# Designing a minibinder against a GNAT family acetyltransferase

The binder covers an exposed strand edge, two nearby helices and the adjoining loops of an N-acetylglutamate synthase-like GNAT family acetyltransferase from Micromonosporaceae. All structures and outcomes here come from computational prediction, and real binding may differ.

Target: MVRMAGVDDVVALAELRDIEPNQLPAFTDWMAAHAKTHLPFVAEVDGQIVGCAWLLVAERVPGNGDLDRRFGDIQSVMVREEHRGQSIGSALIEAILTEARRQALLHVTVHSGRRAVDFYLRNGFGHHRQLLLWP

Starting binder: MTLEEAIEKVYEENKDLKQSELMDKLYEALEEVAEENGYSEIEVDSVFYTFLYDHGYDYVLIVNFGEDEQ

Co-folded model of the target and the binder:
Amino acid sequence: MVRMAGVDDVVALAELRDIEPNQLPAFTDWMAAHAKTHLPFVAEVDGQIVGCAWLLVAERVPGNGDLDRRFGDIQSVMVREEHRGQSIGSALIEAILTEARRQALLHVTVHSGRRAVDFYLRNGFGHHRQLLLWP
Amino acid sequence: MTLEEAIEKVYEENKDLKQSELMDKLYEALEEVAEENGYSEIEVDSVFYTFLYDHGYDYVLIVNFGEDEQ
């Protein structure tokens, strides 16, 4: 089952990011400070959090008559090794795209791993000639 | 020619270019071969991004929901 994470999930989220226990208070504070923009999603199997993915929601500079110009970026997709191969990563991404559509985000970007490229392509991600990377 | 053959050939011919120029040439070569041989846009993008990944280049994929639905 995939759901948006709450405060009770902070330990699991920290573990999936390989954050050491002595850094947990700093991570907890970071999550609170970024709760409006960095939305964590968790996958739960038999009461255990086994994966996560994050949706960054950011605002673009408004234009005349268009003040809601938010976009998203998918970050930190992780599934515990013993639960890989069970479509959990796909379920996390599908939940994120559902939320992106619900929030009417203009677009979503992702740095894809090799095995996920075709999945993102089937979900409408692709090449955009005007999207440039510096340097 | 296959998409994989085309991107490898163009890479070898252009690998000294700036990265942005190289990426344009790689993608253009794939588009040309795809038009000539009937490959889909998904097939082109799959070859392009797996090539970039395998060669250590950075890349970003994007989906647009509302600004341009064309």
């Amino acid at each position: 089952m995939v759901r948006m994470a709450g405060v009770d999930d902070v330990v699991a989220l920290a573990e999936l990011r390989d954050i050491e226990p002595n850094q947990l208070p700093a991570f907890t504070d970071w999550m609170a400070a970024h709760a409006k923009t960095h939305l964590p999603f968790v996958a739960e199997v038999d009461g255990q959090i086994v994966g996560c993915a994050w949706l960054l929601v950011a605002e673009r500079v408004p234009g005349n008559g268009d003040l809601d110009r938010r976009f998203g970026d998918i970050q930190s997709v992780m599934v515990r090794e013993e639960h890989r191969g069970q479509s959990i990563g796909s379920a996390l991404i599908e939940a994120i795209l559902t939320e992106a559509r619900r929030q009417a985000l203009l677009h979503v970007t992702v740095h894809s791993g090799r095995r996920a490229v075709d999945f993102y392509l089937r979900n409408g991600f692709g090449h955009h000639r005007q999207l440039l990377l510096w340097p | 020619m296959t998409l994989e053959e085309a991107i490898e050939k163009v890479y070898e011919e252009n690998k000294d270019l700036k990265q942005s120029e190289l990426m344009d040439k790689l993608y253009e070569a794939l588009e040309e071969v795809a038009e000539e041989n009937g490959y889909s846009e998904i097939e082109v993008d799959s070859v392009f991004y797996t090539f970039l990944y395998d060669h250590g280049y950075d890349y970003v994929l994007i989906v647009n929901f509302g600004e341009d639905e064309q």

The 70-residue binder pairs its strand with the target's and rests its third helix alongside. Each variant is made from the parent, the best design so far, and compared with it. Substituted residues always belong to the binder.

## 1. Asp54 to Glu, Val60 to Ala

Asp54, in the third helix, forms a salt bridge with target Arg114, and loop residue Val60 touches target Thr109, His111, Leu131 and Leu133. What are these substitutions likely to do to binding?

Likely diminish it. The model finds no reliable pose. Alanine may leave a gap, or the longer glutamate may misplace the charge.

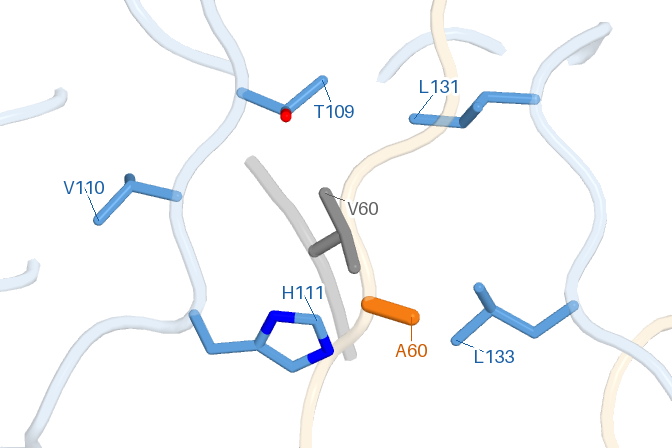
Val60 to Ala near target Thr109, His111 and Leu131, with the old side chain gray, the new orange and target residues blue. Each close-up shows one of several predicted models, with close polar atoms joined by dashes; only those that persist from model to model count as bonds in the text.

## 2. Ile62 to Ala, Asn64 to Ala

On the strand, Ile62 lies against target His107, Thr109, His128 and Leu131, while Asn64 only grazes the target. Should this variant bind better or worse?

Worse, by prediction, and its placement is uncertain. Losing isoleucine's broad contact is the likelier cause, though neither change is tested alone.

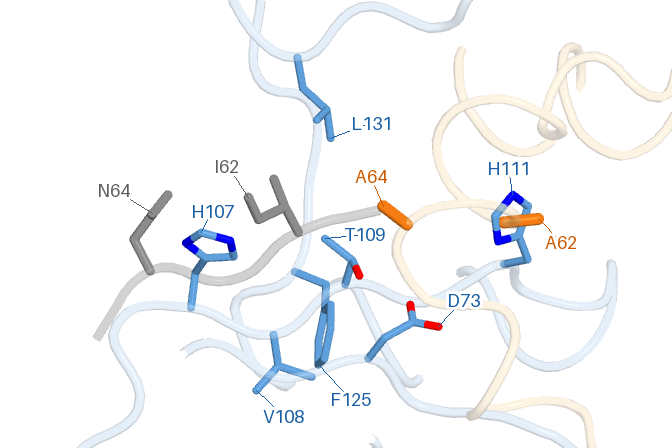
Ile62 to Ala and Asn64 to Ala near target His107, Thr109 and Leu131.

## 3. Phe48 to Lys, Phe65 to Leu

Phe48, in the third helix, touches target His127. Phe65, beyond the strand, nestles among target Ala100, Arg101 and Leu106 through Val108. Does replacing both leave binding intact?

No, predicted binding is impaired, with no clear pose. Both sites may prefer a flat aromatic ring.

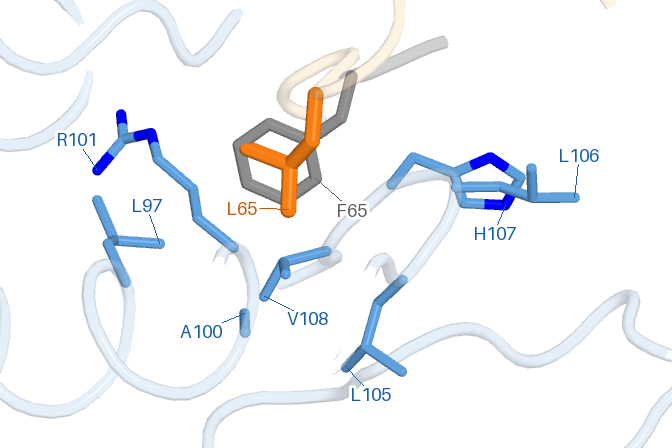
Phe65 to Leu near target Ala100, Arg101 and Val108.

## 4. Ile62 to His, Phe65 to Glu

Both residues lay nonpolar side chains along the target's strand, around His107. Is there any benefit in making them polar?

None; the pair is a predicted liability, and no dependable pose emerges. Burying polar groups, especially a charged glutamate, is probably costly.

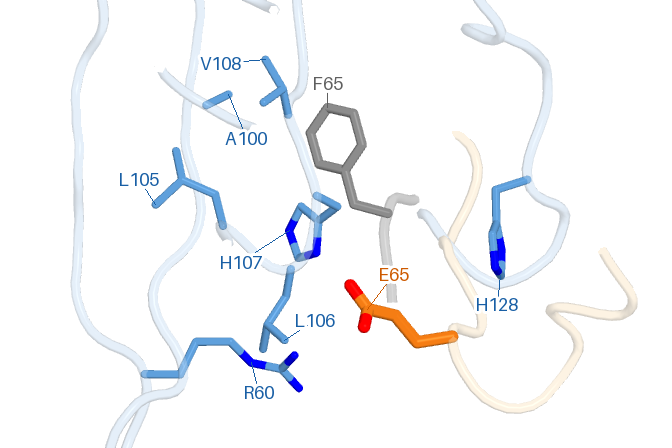
Phe65 to Glu near target Ala100, Leu106 and Val108.

## 5. Tyr49 to Phe, Val63 to Tyr

Tyr49, in the third helix, contacts target Val117 and His127. Val63, on the strand, contacts target Val108, Gly124 and Phe125. Do these substitutions improve binding?

Yes, the model predicts, and this becomes the parent. Phe49 adds target Leu121 and Gly126. Tyr63 keeps the backbone hydrogen bond to target Val108 and reaches Leu97, though binder Phe65 loses target Leu106. Fuller nonpolar packing at either site may explain the gain.

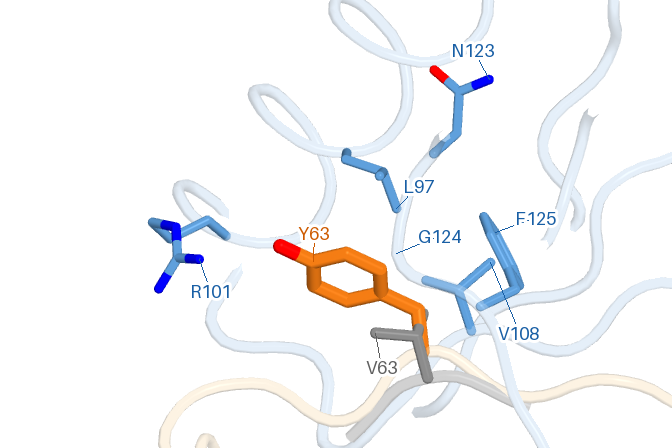
Val63 to Tyr near target Leu97, Val108 and Phe125.

## 6. Phe49 to Leu, Tyr59 to His

Phe49 spans target Val117, Leu121, Gly126 and His127. Loop residue Tyr59 touches target Val117 and hydrogen-bonds to the backbone of Ser112. What happens to binding when both change?

It probably deteriorates sharply, and the model cannot place the binder reliably. The smaller side chains may underfill the surface around target Val117.

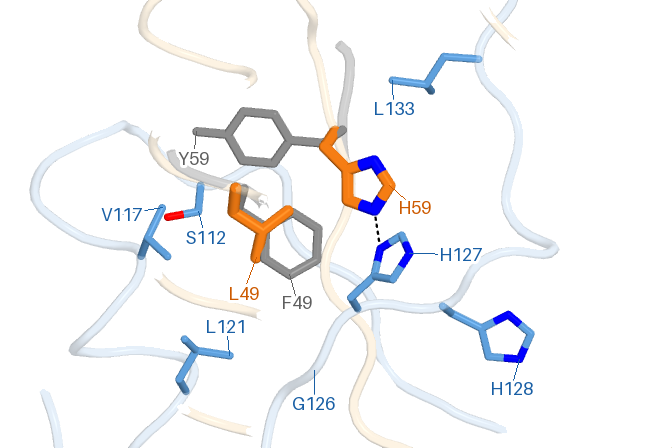
Phe49 to Leu and Tyr59 to His near target Ser112, Val117 and Leu121.

## 7. Asp58 to Leu

Asp58, in the loop before the strand, rests on target Leu133. What is leucine likely to do to binding?

Likely diminish it greatly; the model offers no convincing pose. That lone contact does not explain the loss, but aspartate may help shape the loop.

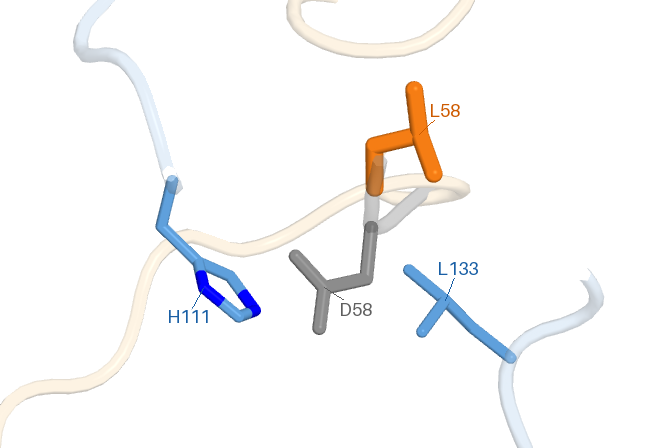
Asp58 to Leu near target His111 and Leu133.

## 8. Phe48 to Leu, Tyr53 to His

Along the third helix, Phe48 meets target His127 and Tyr53 meets target Arg114. Would we expect better or worse binding from this variant?

Worse; predicted binding drops. His53 keeps target Arg114 and hydrogen-bonds to its backbone, but Leu48 makes no lasting contact. Binder Ile42 and Phe49 lose target Leu121, and binder Asp45 loses its hydrogen bond to target His127, suggesting that the helix shifts.

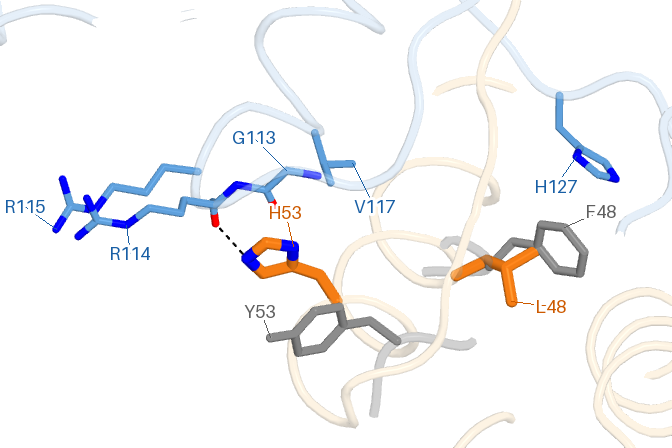
Phe48 to Leu and Tyr53 to His near target Arg114 and His127.

## 9. Gln19 to Arg, Glu69 to Ile

Gln19, in the second helix, brushes target Leu133 and Pro135, while Glu69, in the tail, has no regular partner. Does binding survive these substitutions?

Yes, and it is predicted to improve, so both carry forward. Arg19 hydrogen-bonds to the backbone of target Pro135, Ile69 stays unengaged, and some packing on target Arg114 and Leu133 disappears. The new bond or the reduced negative charge may help.

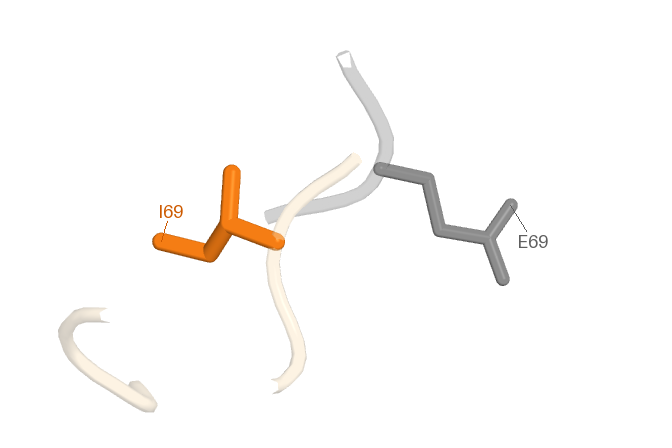
Glu69 to Ile, with no target residue close enough to draw.

## 10. Phe49 to Glu, Tyr63 to Lys

Phe49 covers target Val117 and Leu121, and Tyr63 covers target Leu97 and Phe125. Is there any benefit from charges here?

None; the model predicts a severe liability and settles on no pose. These greasy patches probably cannot repay the cost of stripping water from a charge.

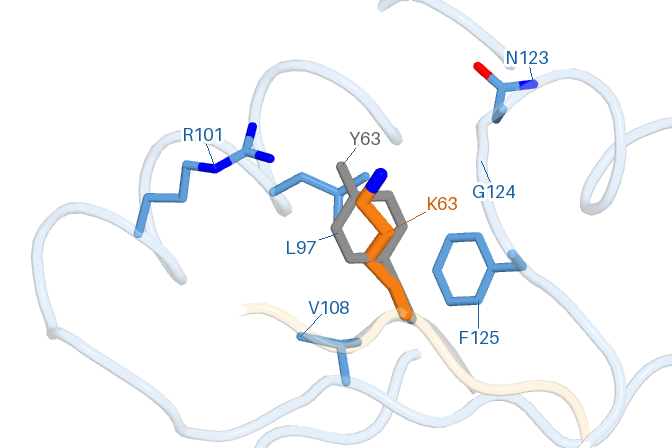
Tyr63 to Lys near target Leu97, Arg101 and Phe125.

## 11. Arg19 to Met, Ser46 to Lys

Arg19 hydrogen-bonds to target Pro135, and Ser46, in the third helix, to target Asp118. Does this pair improve binding?

No, predicted binding is far worse, with the pose unresolved. Methionine cannot replace arginine's hydrogen bond, and lysine, despite its complementary charge, may be too long for serine's space.

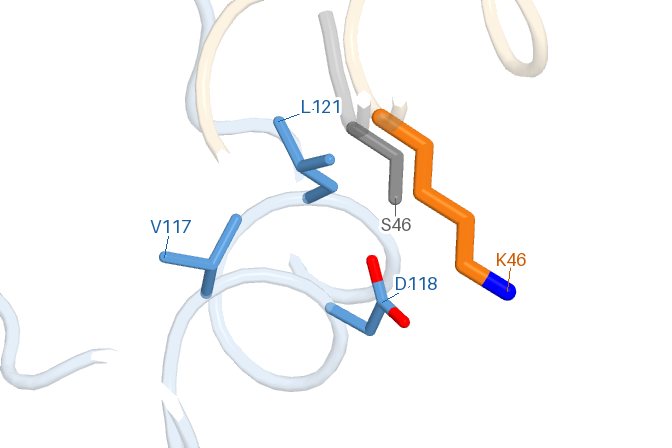
Ser46 to Lys near target Val117, Asp118 and Leu121.

## 12. Phe48 to Ile, Asp68 to Ser

Phe48 leans on target His127, while Asp68, in the tail, has no consistent contact. What happens to binding with both substitutions?

It is expected to deteriorate greatly, and no trustworthy pose appears. Every replacement of Phe48 has accompanied a loss, which suggests the ring matters, although it never changes alone.

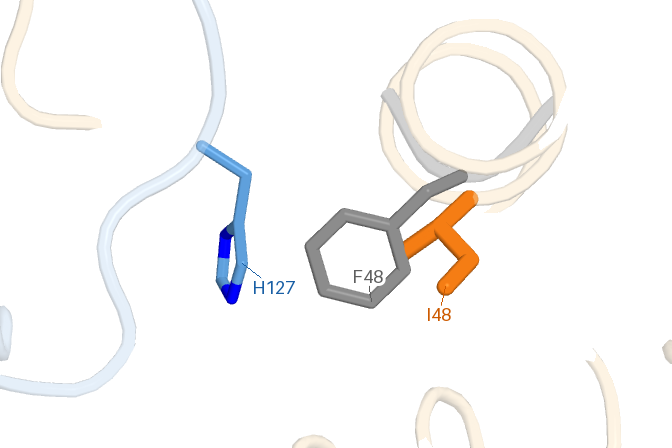
Phe48 to Ile beside target His127.

## 13. Glu28 to Ser, Tyr59 to Phe

Glu28, in the second helix, has no stable contact. Tyr59 touches target Ser112 and Val117, hydrogen-bonding to the former. What is this pair likely to do to binding?

Likely enhance it, by prediction, giving a new parent. Ser28 hydrogen-bonds to target Arg129, and Phe59 keeps its packing without the hydrogen bond. The third helix gains contact with target Gly113 and Arg114, while binder Ile62 loses target His128. The tyrosine's hydroxyl seems dispensable, but either substitution could supply the gain.

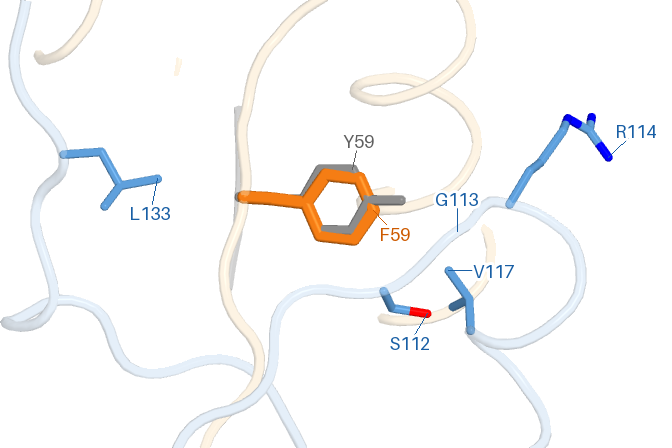
Tyr59 to Phe near target Ser112 and Val117.

## 14. Tyr27 to Asn

Tyr27, in the second helix, sits against target His127. With asparagine in its place, should the variant bind more tightly or more weakly than the parent?

Far more weakly, by prediction, with no assured placement. Asparagine is probably too short and polar to cover the histidine as a ring does.

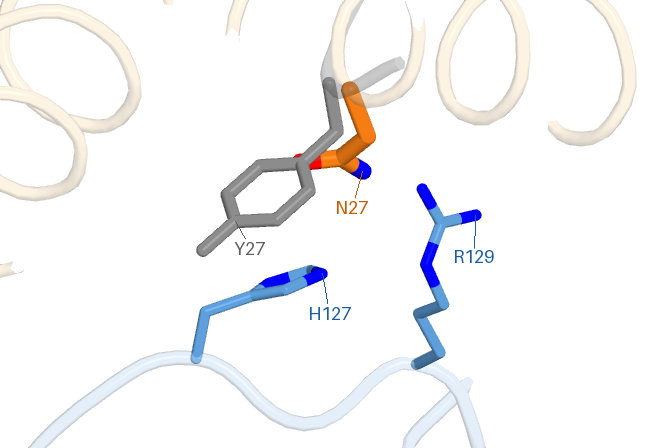
Tyr27 to Asn near target His127 and Arg129.

## 15. Arg19 to Leu, Glu31 to Asp

Arg19 now only skims target Leu133 and Pro135, while Glu31, on the same helix, forms a salt bridge with target Arg129. Do these substitutions leave binding intact?

No, predicted binding suffers badly, and the pose is uncertain. Aspartate may fall short of the bridge, or losing arginine's charge may hurt.

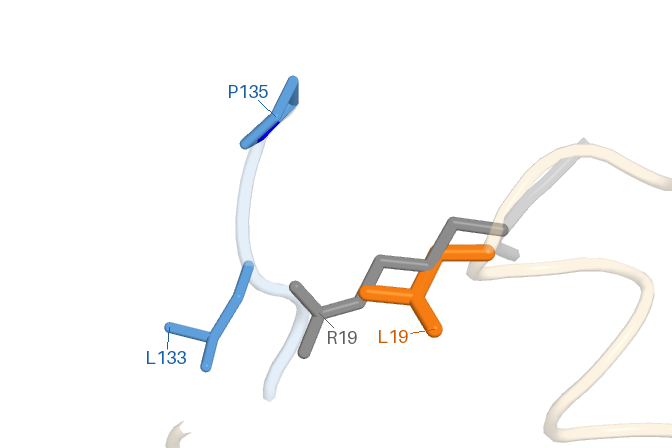
Arg19 to Leu near target Leu133 and Pro135.

## 16. Thr50 to Ile

Thr50, in the third helix, touches target Arg114. Is there any benefit from isoleucine?

Yes, a predicted benefit, and the substitution is kept. Ile50 contacts target Val117 instead, probably extending the nonpolar cluster formed by binder Phe49 and Phe59.

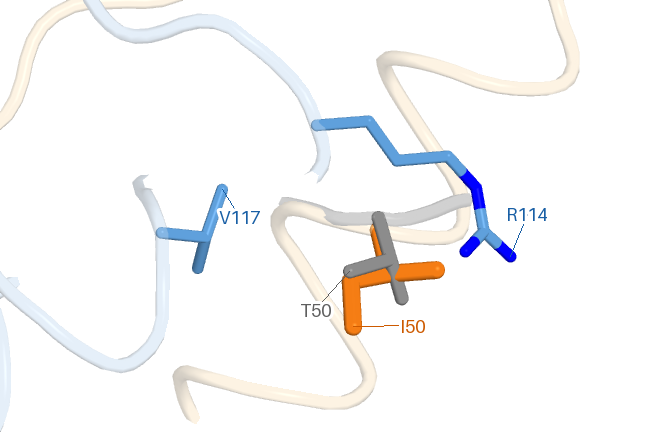
Thr50 to Ile near target Arg114 and Val117.

## What this target wants

Variant 16 is the best design overall, predicted to bind far better than the start, with a confidently modelled interface.

Final binder: MTLEEAIEKVYEENKDLKRSELMDKLYSALEEVAEENGYSEIEVDSVFFIFLYDHGYDFVLIYNFGEDIQ

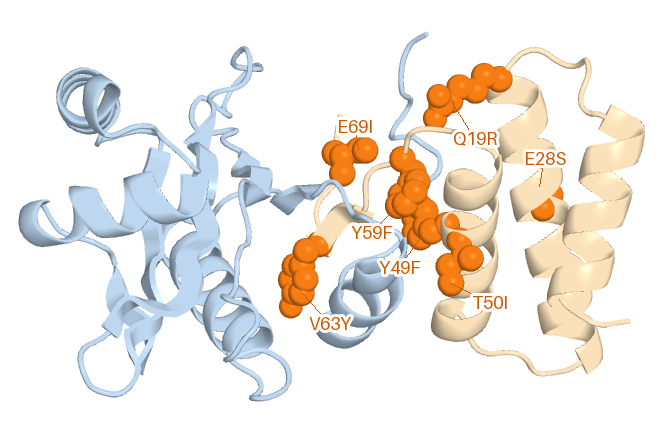
The final complex, with the target pale blue, the binder pale orange and side chains that differ from the start as orange spheres.

The predictions favor a binder strand paired with the backbone of target Val108 and Val110, with substantial nonpolar side chains at binder positions 60 to 62 and aromatic rings at 63 and 65. They favor binder Tyr27 and Phe48 against target His127, and binder Phe49, Ile50 and Phe59 around target Val117. Among polar contacts, the best design pairs binder Glu31, Ser46 and Asp54 with target Arg129, Asp118 and Arg114, respectively.

The predictions disfavor shrinking the packed side chains, putting charges on nonpolar patches and replacing binder Asp58 with leucine. Only positions 27, 50 and 58 are tested singly, so the other preferences remain more tentative.